Designing a minibinder for cytochrome c oxidase subunit III

The target is cytochrome c oxidase subunit III from Cupriavidus, possibly a single domain of it.

Target sequence: MAKQSALQPAAATPSASPIYGVTIPAGYRKWQLIAPAEEAAPLDELRVVLGNPEAMAAIERSAKRFPDGAVLVKLAYKRKPSPDFEPATIPGQPTTVQVMVKDSRRYASTGGWGFGRFVNGVAVDAAQHQTCFACHAARVKDRDYVFTRFAP

Starting binder, the first template: DNSEIYLRAIEAMLEQVPEDSEEYKILQDFYNKAKDITDEEEIQKAFAKFLDENYKKFGFDPFI

The two are predicted to dock like this:
């Protein structure tokens, strides 16, 4: 019977996304809000996008391109009814953390963006990371590959 | 080069669904049509159209 070797967790080293080598940025929960978002069925998610200072400065001024060093983080949650106010929907179980990092030299083949998708702090597999750029390129190439709009 | 990103994305999507699923058949049919497209703008438009037509079935989750 084969032993399954499970290394969980890598306590000192953050999980890095396949292909891109992106990690969850330390301290990102203290970054400024760029925008909330909702995705309807079948995902049924509430989402929040945060940006570091470089990302925030660019998106606030409607810059044509994000500068190198810009980082965007999306926190996603299943929606659930509020237990305290029937008409409200609030975040339920967390689903993913997603990260985009601008580095025009490192990520030249993907519009200057590196991608990371994480579940419970662990990067998802390479197959899931192979799909990231194609979707962005197909839909938002003219917005520097970013779907998020600044919510003033 | 740029048309290749779309083909690799379809291949990666195929890896994520069961071979006996309706999703697999839809993806395989699209791959067979897309593999011969060499013009980047043409395959980009085809891929965007595919996303528009199939988002309910696949639950697409763009990054940011």
């Amino acid at each position: 019977m084969a032993k399954q070797s499970a290394l969980q967790p890598a306590a000192a080293t953050p999980s890095a996304s396949p292909i891109y080598g992106v990690t969850i940025p330390a301290g990102y929960r203290k970054w400024q809000l760029i925008a909330p978002a909702e995705e309807a069925a079948p995902l049924d998610e509430l989402r929040v996008v945060l940006g570091n200072p470089e990302a925030m400065a660019a998106i606030e001024r409607s810059a044509k391109r994000f500068p190198d060093g810009a980082v965007l983080v999306k926190l996603a949650y299943k929606r659930k009814p509020s237990p305290d106010f029937e008409p409200a929907t609030i975040p339920g179980q967390p689903t993913t953390v997603q990260v985009m990092v601008k580095d025009s030299r490192r990520y030249a083949s993907t519009g200057g963006w590196g991608f990371g998708r994480f579940v419970n702090g662990v990067a998802v597999d390479a197959a899931q990371h192979q799909t990231c750029f194609a979707c962005h390129a197909a839909r938002v190439k003219d917005r520097d590959y970013v779907f998020t709009r600044f919510a003033p | 080069d740029n048309s290749e990103i779309y083909l690799r994305a379809i291949e990666a999507m195929l890896e994520q669904v069961p071979e006996d699923s309706e999703e697999y058949k839809i993806l395989q049919d699209f791959y067979n049509k897309a593999k011969d497209i060499t013009d980047e703008e043409e395959i980009q438009k085809a891929f965007a159209k595919f996303l528009d037509e199939n988002y309910k079935k696949f639950g697409f989750d763009p990054f940011i």

All structures and outcomes here are computed predictions, and none has been verified by measurement.

1. Could you say whether D52N is likely to hurt the interaction with the target? No, the interaction probably stays about the same. In binder helix 3, Asp52 forms a salt bridge with target Arg139, and Asn52 replaces it with a hydrogen bond. A neutral polar partner apparently suffices here. The template is unchanged.

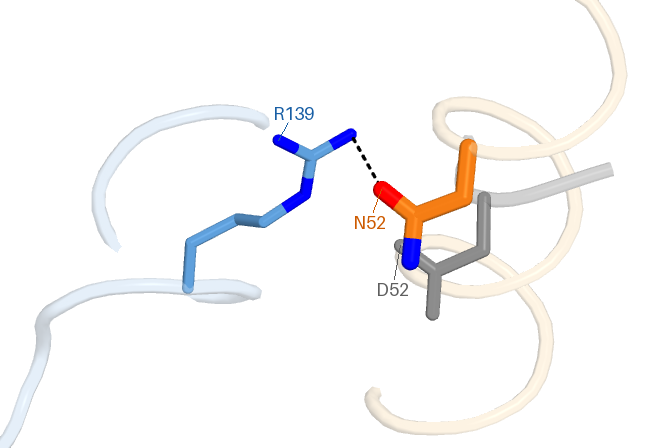
D52N beside target Arg139, with the old side chain gray, the new one orange and target residues blue. The close-ups each come from a single predicted structure, whose polar contacts are dashed; the text counts only contacts that most of the models share.

2. Predict the consequence of E15M/K56A for target engagement. Engagement is probably stronger, and this candidate becomes the template. Glu15 in helix 1 only grazes target Ala127, and Met15 finds no stable partner. Position 56 in helix 3 brushes target Pro42 before and after. These contacts do not explain the gain, and neither substitution can be credited alone.

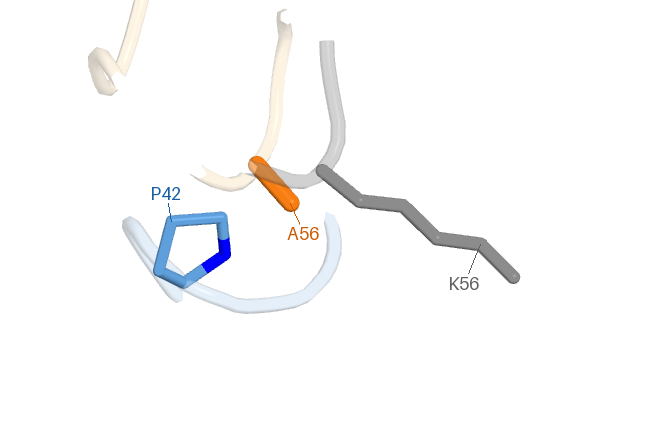
K56A beside target Pro42.

3. Does L51F/D61E improve binding, or is it a liability? It is predicted to be a major liability. Phe51 rests on target Cys135, as Leu51 does. In the binder's tail loop, Asp61 forms salt bridges with target Arg47, Lys74 and Arg117, whereas Glu61 keeps only Arg47. The longer acid may fit this basic cluster poorly, though Phe51 could share the blame.

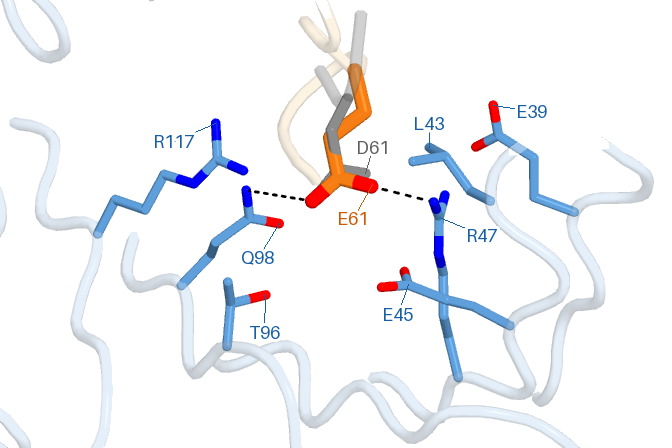
D61E among target Glu39, Glu45, Arg47, Gln98 and Arg117.

4. Is Q44R likely to hurt the interaction? No, it should actually help. Gln44 in helix 3 lies against target Ala138. Arg44 keeps that contact, reaches Ala137 and hydrogen-bonds to the Ala138 backbone. Its long, hydrogen-donating side chain plausibly suits the exposed carbonyls near the end of this target helix. Q44R joins the template.

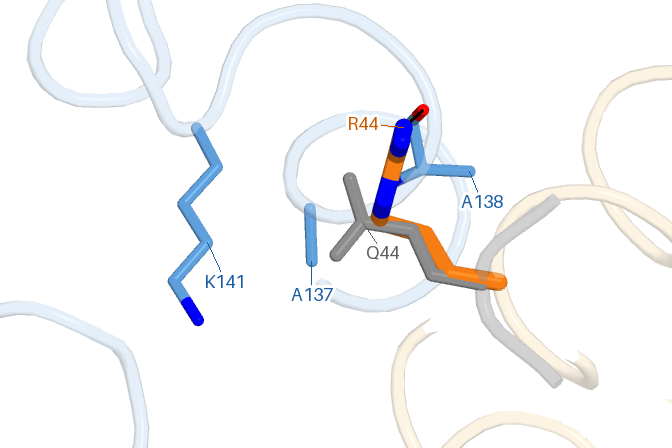
Q44R near target Ala137, Ala138 and Lys141.

5. Predict the consequence of I64Q for target engagement. Engagement is probably weaker. Ile64, the binder's last residue, nestles against target Leu72, Val73, Lys74, Gln98, Val99 and Met100. Gln64 keeps the backbone pairing with target Phe147 but shifts toward Val49 and Thr148, retaining only Lys74 from that group. A polar amide seems ill suited to this largely hydrophobic pocket.

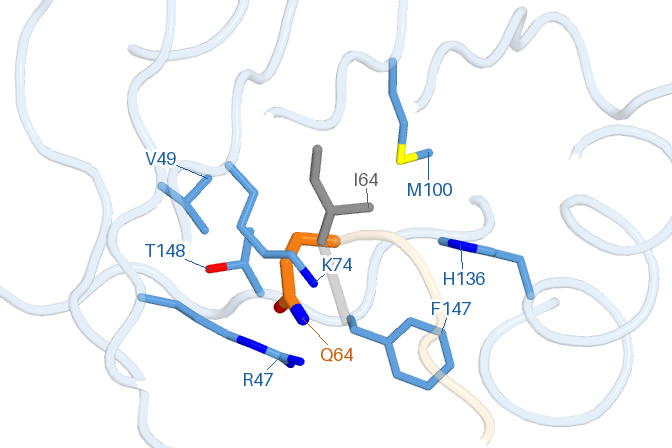
I64Q among target Val49, Lys74, Met100, Phe147 and Thr148.

6. Does F63I/I64Q improve binding, or is it a liability? It is a predicted liability. Ile63 preserves the backbone hydrogen bond to target Lys74 but loses the packing that Phe63 makes with Ala37, Phe147 and Thr148. Gln64 hydrogen-bonds to target Gln98 but leaves Leu72, Val73 and Val99. Since I64Q is unfavorable by itself, the share of F63I is unclear.

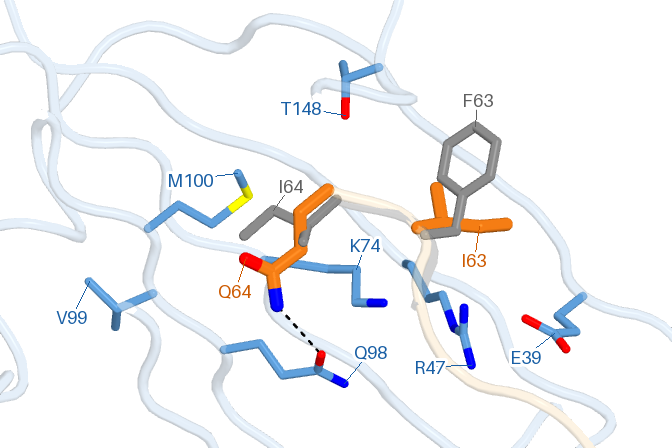
F63I/I64Q near target Arg47, Lys74, Gln98 and Met100.

7. Could you say whether D61Q is likely to hurt the interaction? Yes, it likely does. Gln61 ends the electrostatic conflict with target Glu39 and Glu45, but it also gives up the salt bridges to Arg47 and Lys74, merely leaning on Leu43 and Arg117. The attraction of Asp61 appears to outweigh its repulsion.

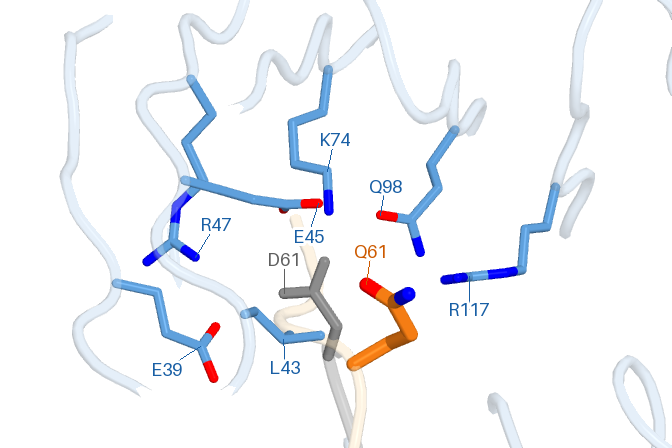
D61Q among target Glu39, Glu45, Arg47, Lys74 and Arg117.

8. Predict the consequence of Y6F/D52F for target engagement. Engagement is probably weaker. Phe6 in helix 1 covers target Ala134 and Ala138 just as Tyr6 does, while Phe52 loses the salt bridge and hardly reaches target Arg139. Given that Asn52 is tolerated, the absence of any polar partner for Arg139 is a plausible cause, although neither substitution is isolated.

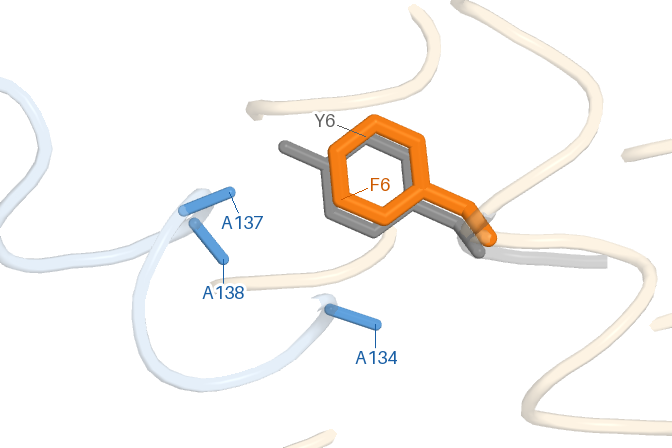
Y6F beside target Ala134, Ala137 and Ala138.

9. Does P62K improve binding, or is it a liability? The prediction makes it a liability. Pro62 sits against target Cys135 and Phe147, with a backbone hydrogen bond to His136. Lys62 loses these contacts and brings a positive charge close to target Arg117. Repulsion and a more flexible tail may both contribute.

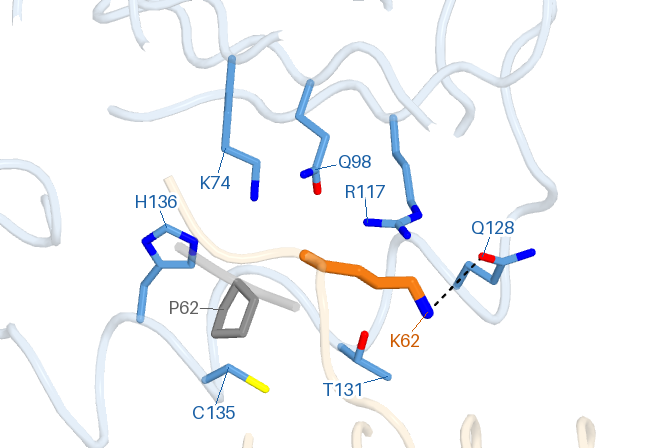
P62K near target Lys74, Arg117, Cys135 and His136.

10. Is Q16K likely to hurt the interaction? No, it is expected to help. Gln16 in helix 1 touches target Ala127, and Lys16 keeps that contact while adding a salt bridge to Asp125, which probably accounts for the gain. Elsewhere, binder Tyr55 meets target Leu43, and the binder's Gly59 backbone hydrogen-bonds to target Arg117. Q16K is carried into the template.

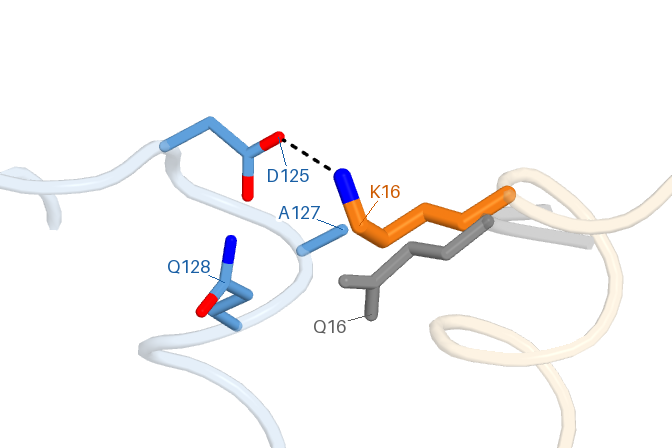
Q16K near target Asp125, Ala127 and Gln128.

11. Predict the consequence of R44Y for target engagement. Engagement is probably much weaker. Tyr44 still lies on target Ala138 but loses the hydrogen bond that Arg44 makes to its backbone. The binder's Tyr55 and Gly59 contacts also disappear. A rigid ring may fit poorly here, though the contacts only partly explain so large a drop.

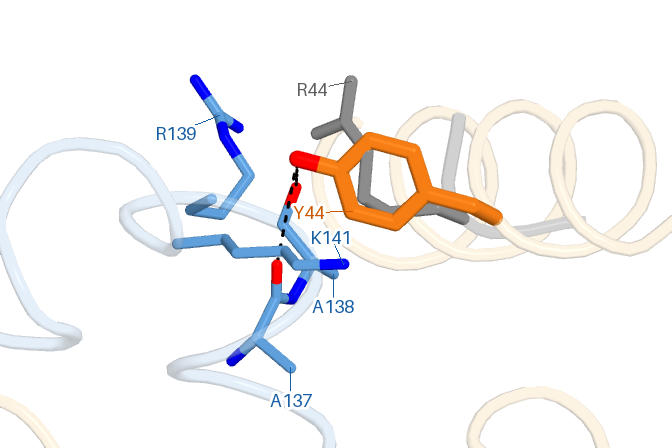
R44Y near target Ala137, Ala138, Arg139 and Lys141.

12. Does F63E improve binding, or is it a liability? It is modelled as a liability. In the current template, Phe63 presses on target Phe147 while its backbone hydrogen-bonds to Arg47 and Lys74. Glu63 trades all this for contact with target His136. It forms no salt bridge despite the basic neighbors, so little seems to compensate for the lost ring.

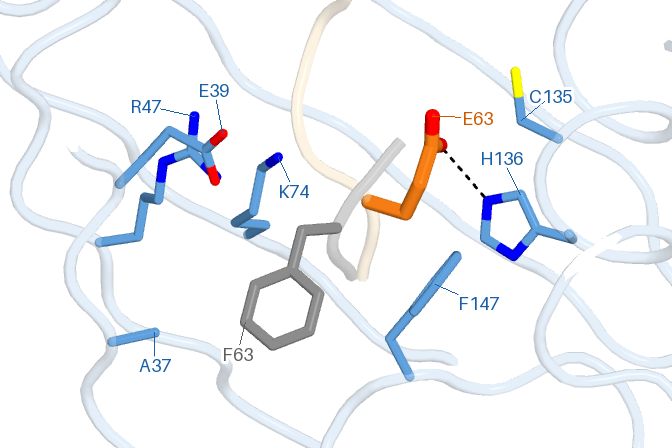
F63E among target Arg47, Lys74, His136 and Phe147.

13. Could you say whether F63A is likely to hurt the interaction? Yes, it likely does. Ala63 only skims target Lys74, His136 and Phe147, and binder Pro62 loses its hold on Cys135 and His136. With a small neutral residue also unfavorable, the aromatic bulk of Phe63 probably helps seat the tail.

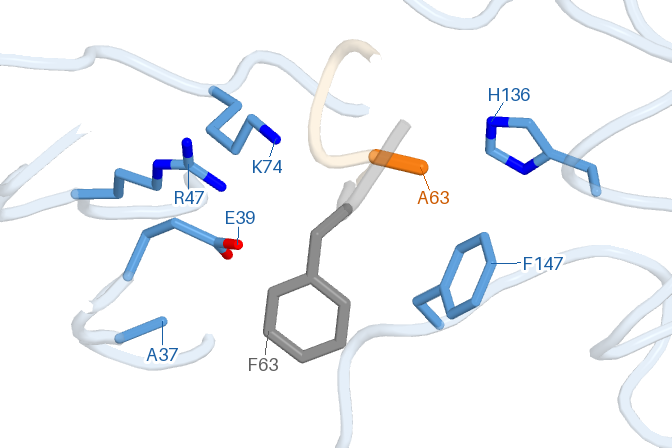
F63A among target Arg47, Lys74, His136 and Phe147.

14. Predict the consequence of Y6N/E40F for target engagement. Engagement is probably far weaker. In the template, Tyr6 covers target Ala134 and Ala138, and Glu40 in helix 3 forms a salt bridge with target Lys141. This candidate cannot be placed reliably on the target, so its contacts are unknown. Losing the ring, the charge or both could be responsible.

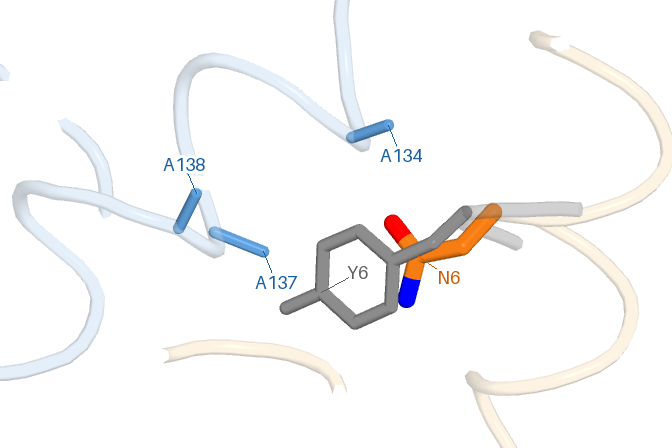
Y6N with target Ala134, Ala137 and Ala138.

15. Does I64F improve binding, or is it a liability? It is expected to be a liability. Phe64 touches the same pocket residues as Ile64, plus target His136, but its backbone pairing moves from Phe147 to Thr148. Binder Tyr55, Gly59 and Asp61 each lose a contact, suggesting that the larger ring nudges the tail out of place.

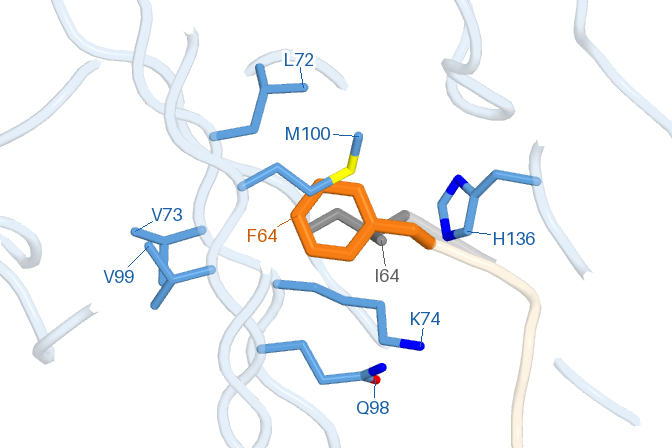
I64F among target Leu72, Val73, Lys74, Val99, Met100 and His136.

16. Is I64M likely to hurt the interaction? Yes, it probably is. Met64 retains the pocket contacts and the backbone pairing with target Phe147, even adding a pairing with Thr148, so the contacts do not explain the loss. The compact, branched shape of isoleucine may simply fit better than a flexible chain.

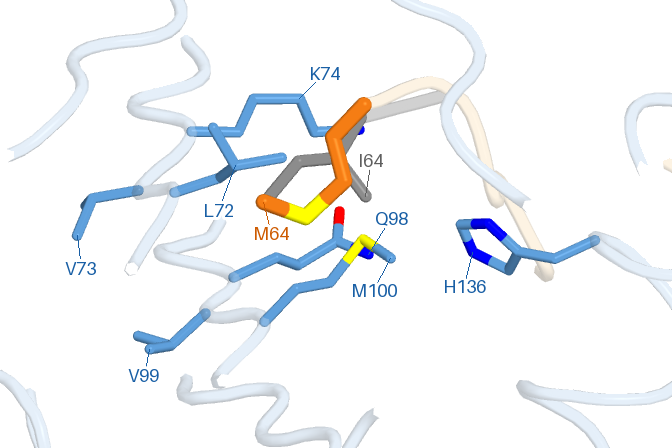
I64M among target Leu72, Val73, Lys74, Val99 and Met100.

The best design is candidate 10, which carries E15M/Q16K/Q44R/K56A. It is predicted to bind far better than the starting binder, with a confidently modelled interface.

Final sequence: DNSEIYLRAIEAMLMKVPEDSEEYKILQDFYNKAKDITDEEEIRKAFAKFLDENYAKFGFDPFI

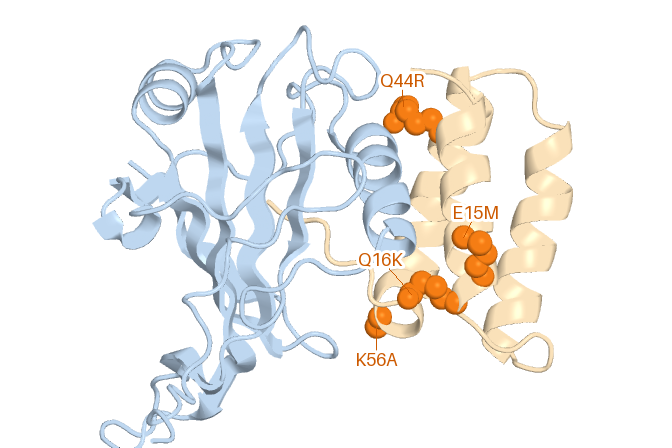
The whole final complex, with the target pale blue, the binder pale orange and side chains that differ from the start as orange spheres.

The predictions favor keeping the binder's tail intact: a short acid at 61 facing the target's basic cluster around Lys74, proline at 62 against Cys135, phenylalanine at 63 against Phe147, and isoleucine at 64 in the pocket lined by Leu72, Val99 and Met100.

Along the target helix spanning Ala127 to Arg139, they favor lysine at binder position 16 to reach nearby Asp125, arginine at 44 for the Ala138 backbone, and a polar residue, Asp or Asn, at 52 for Arg139. Binder Tyr6, Glu40 and Leu51 seem worth keeping, and Met15 and Ala56 come as a favorable pair, but none of these is tested alone.

The predictions argue against neutralizing position 61, putting lysine at 62, removing the ring at 63 or placing tyrosine at 44. At 64, polar, bulkier and more flexible replacements are all disfavored.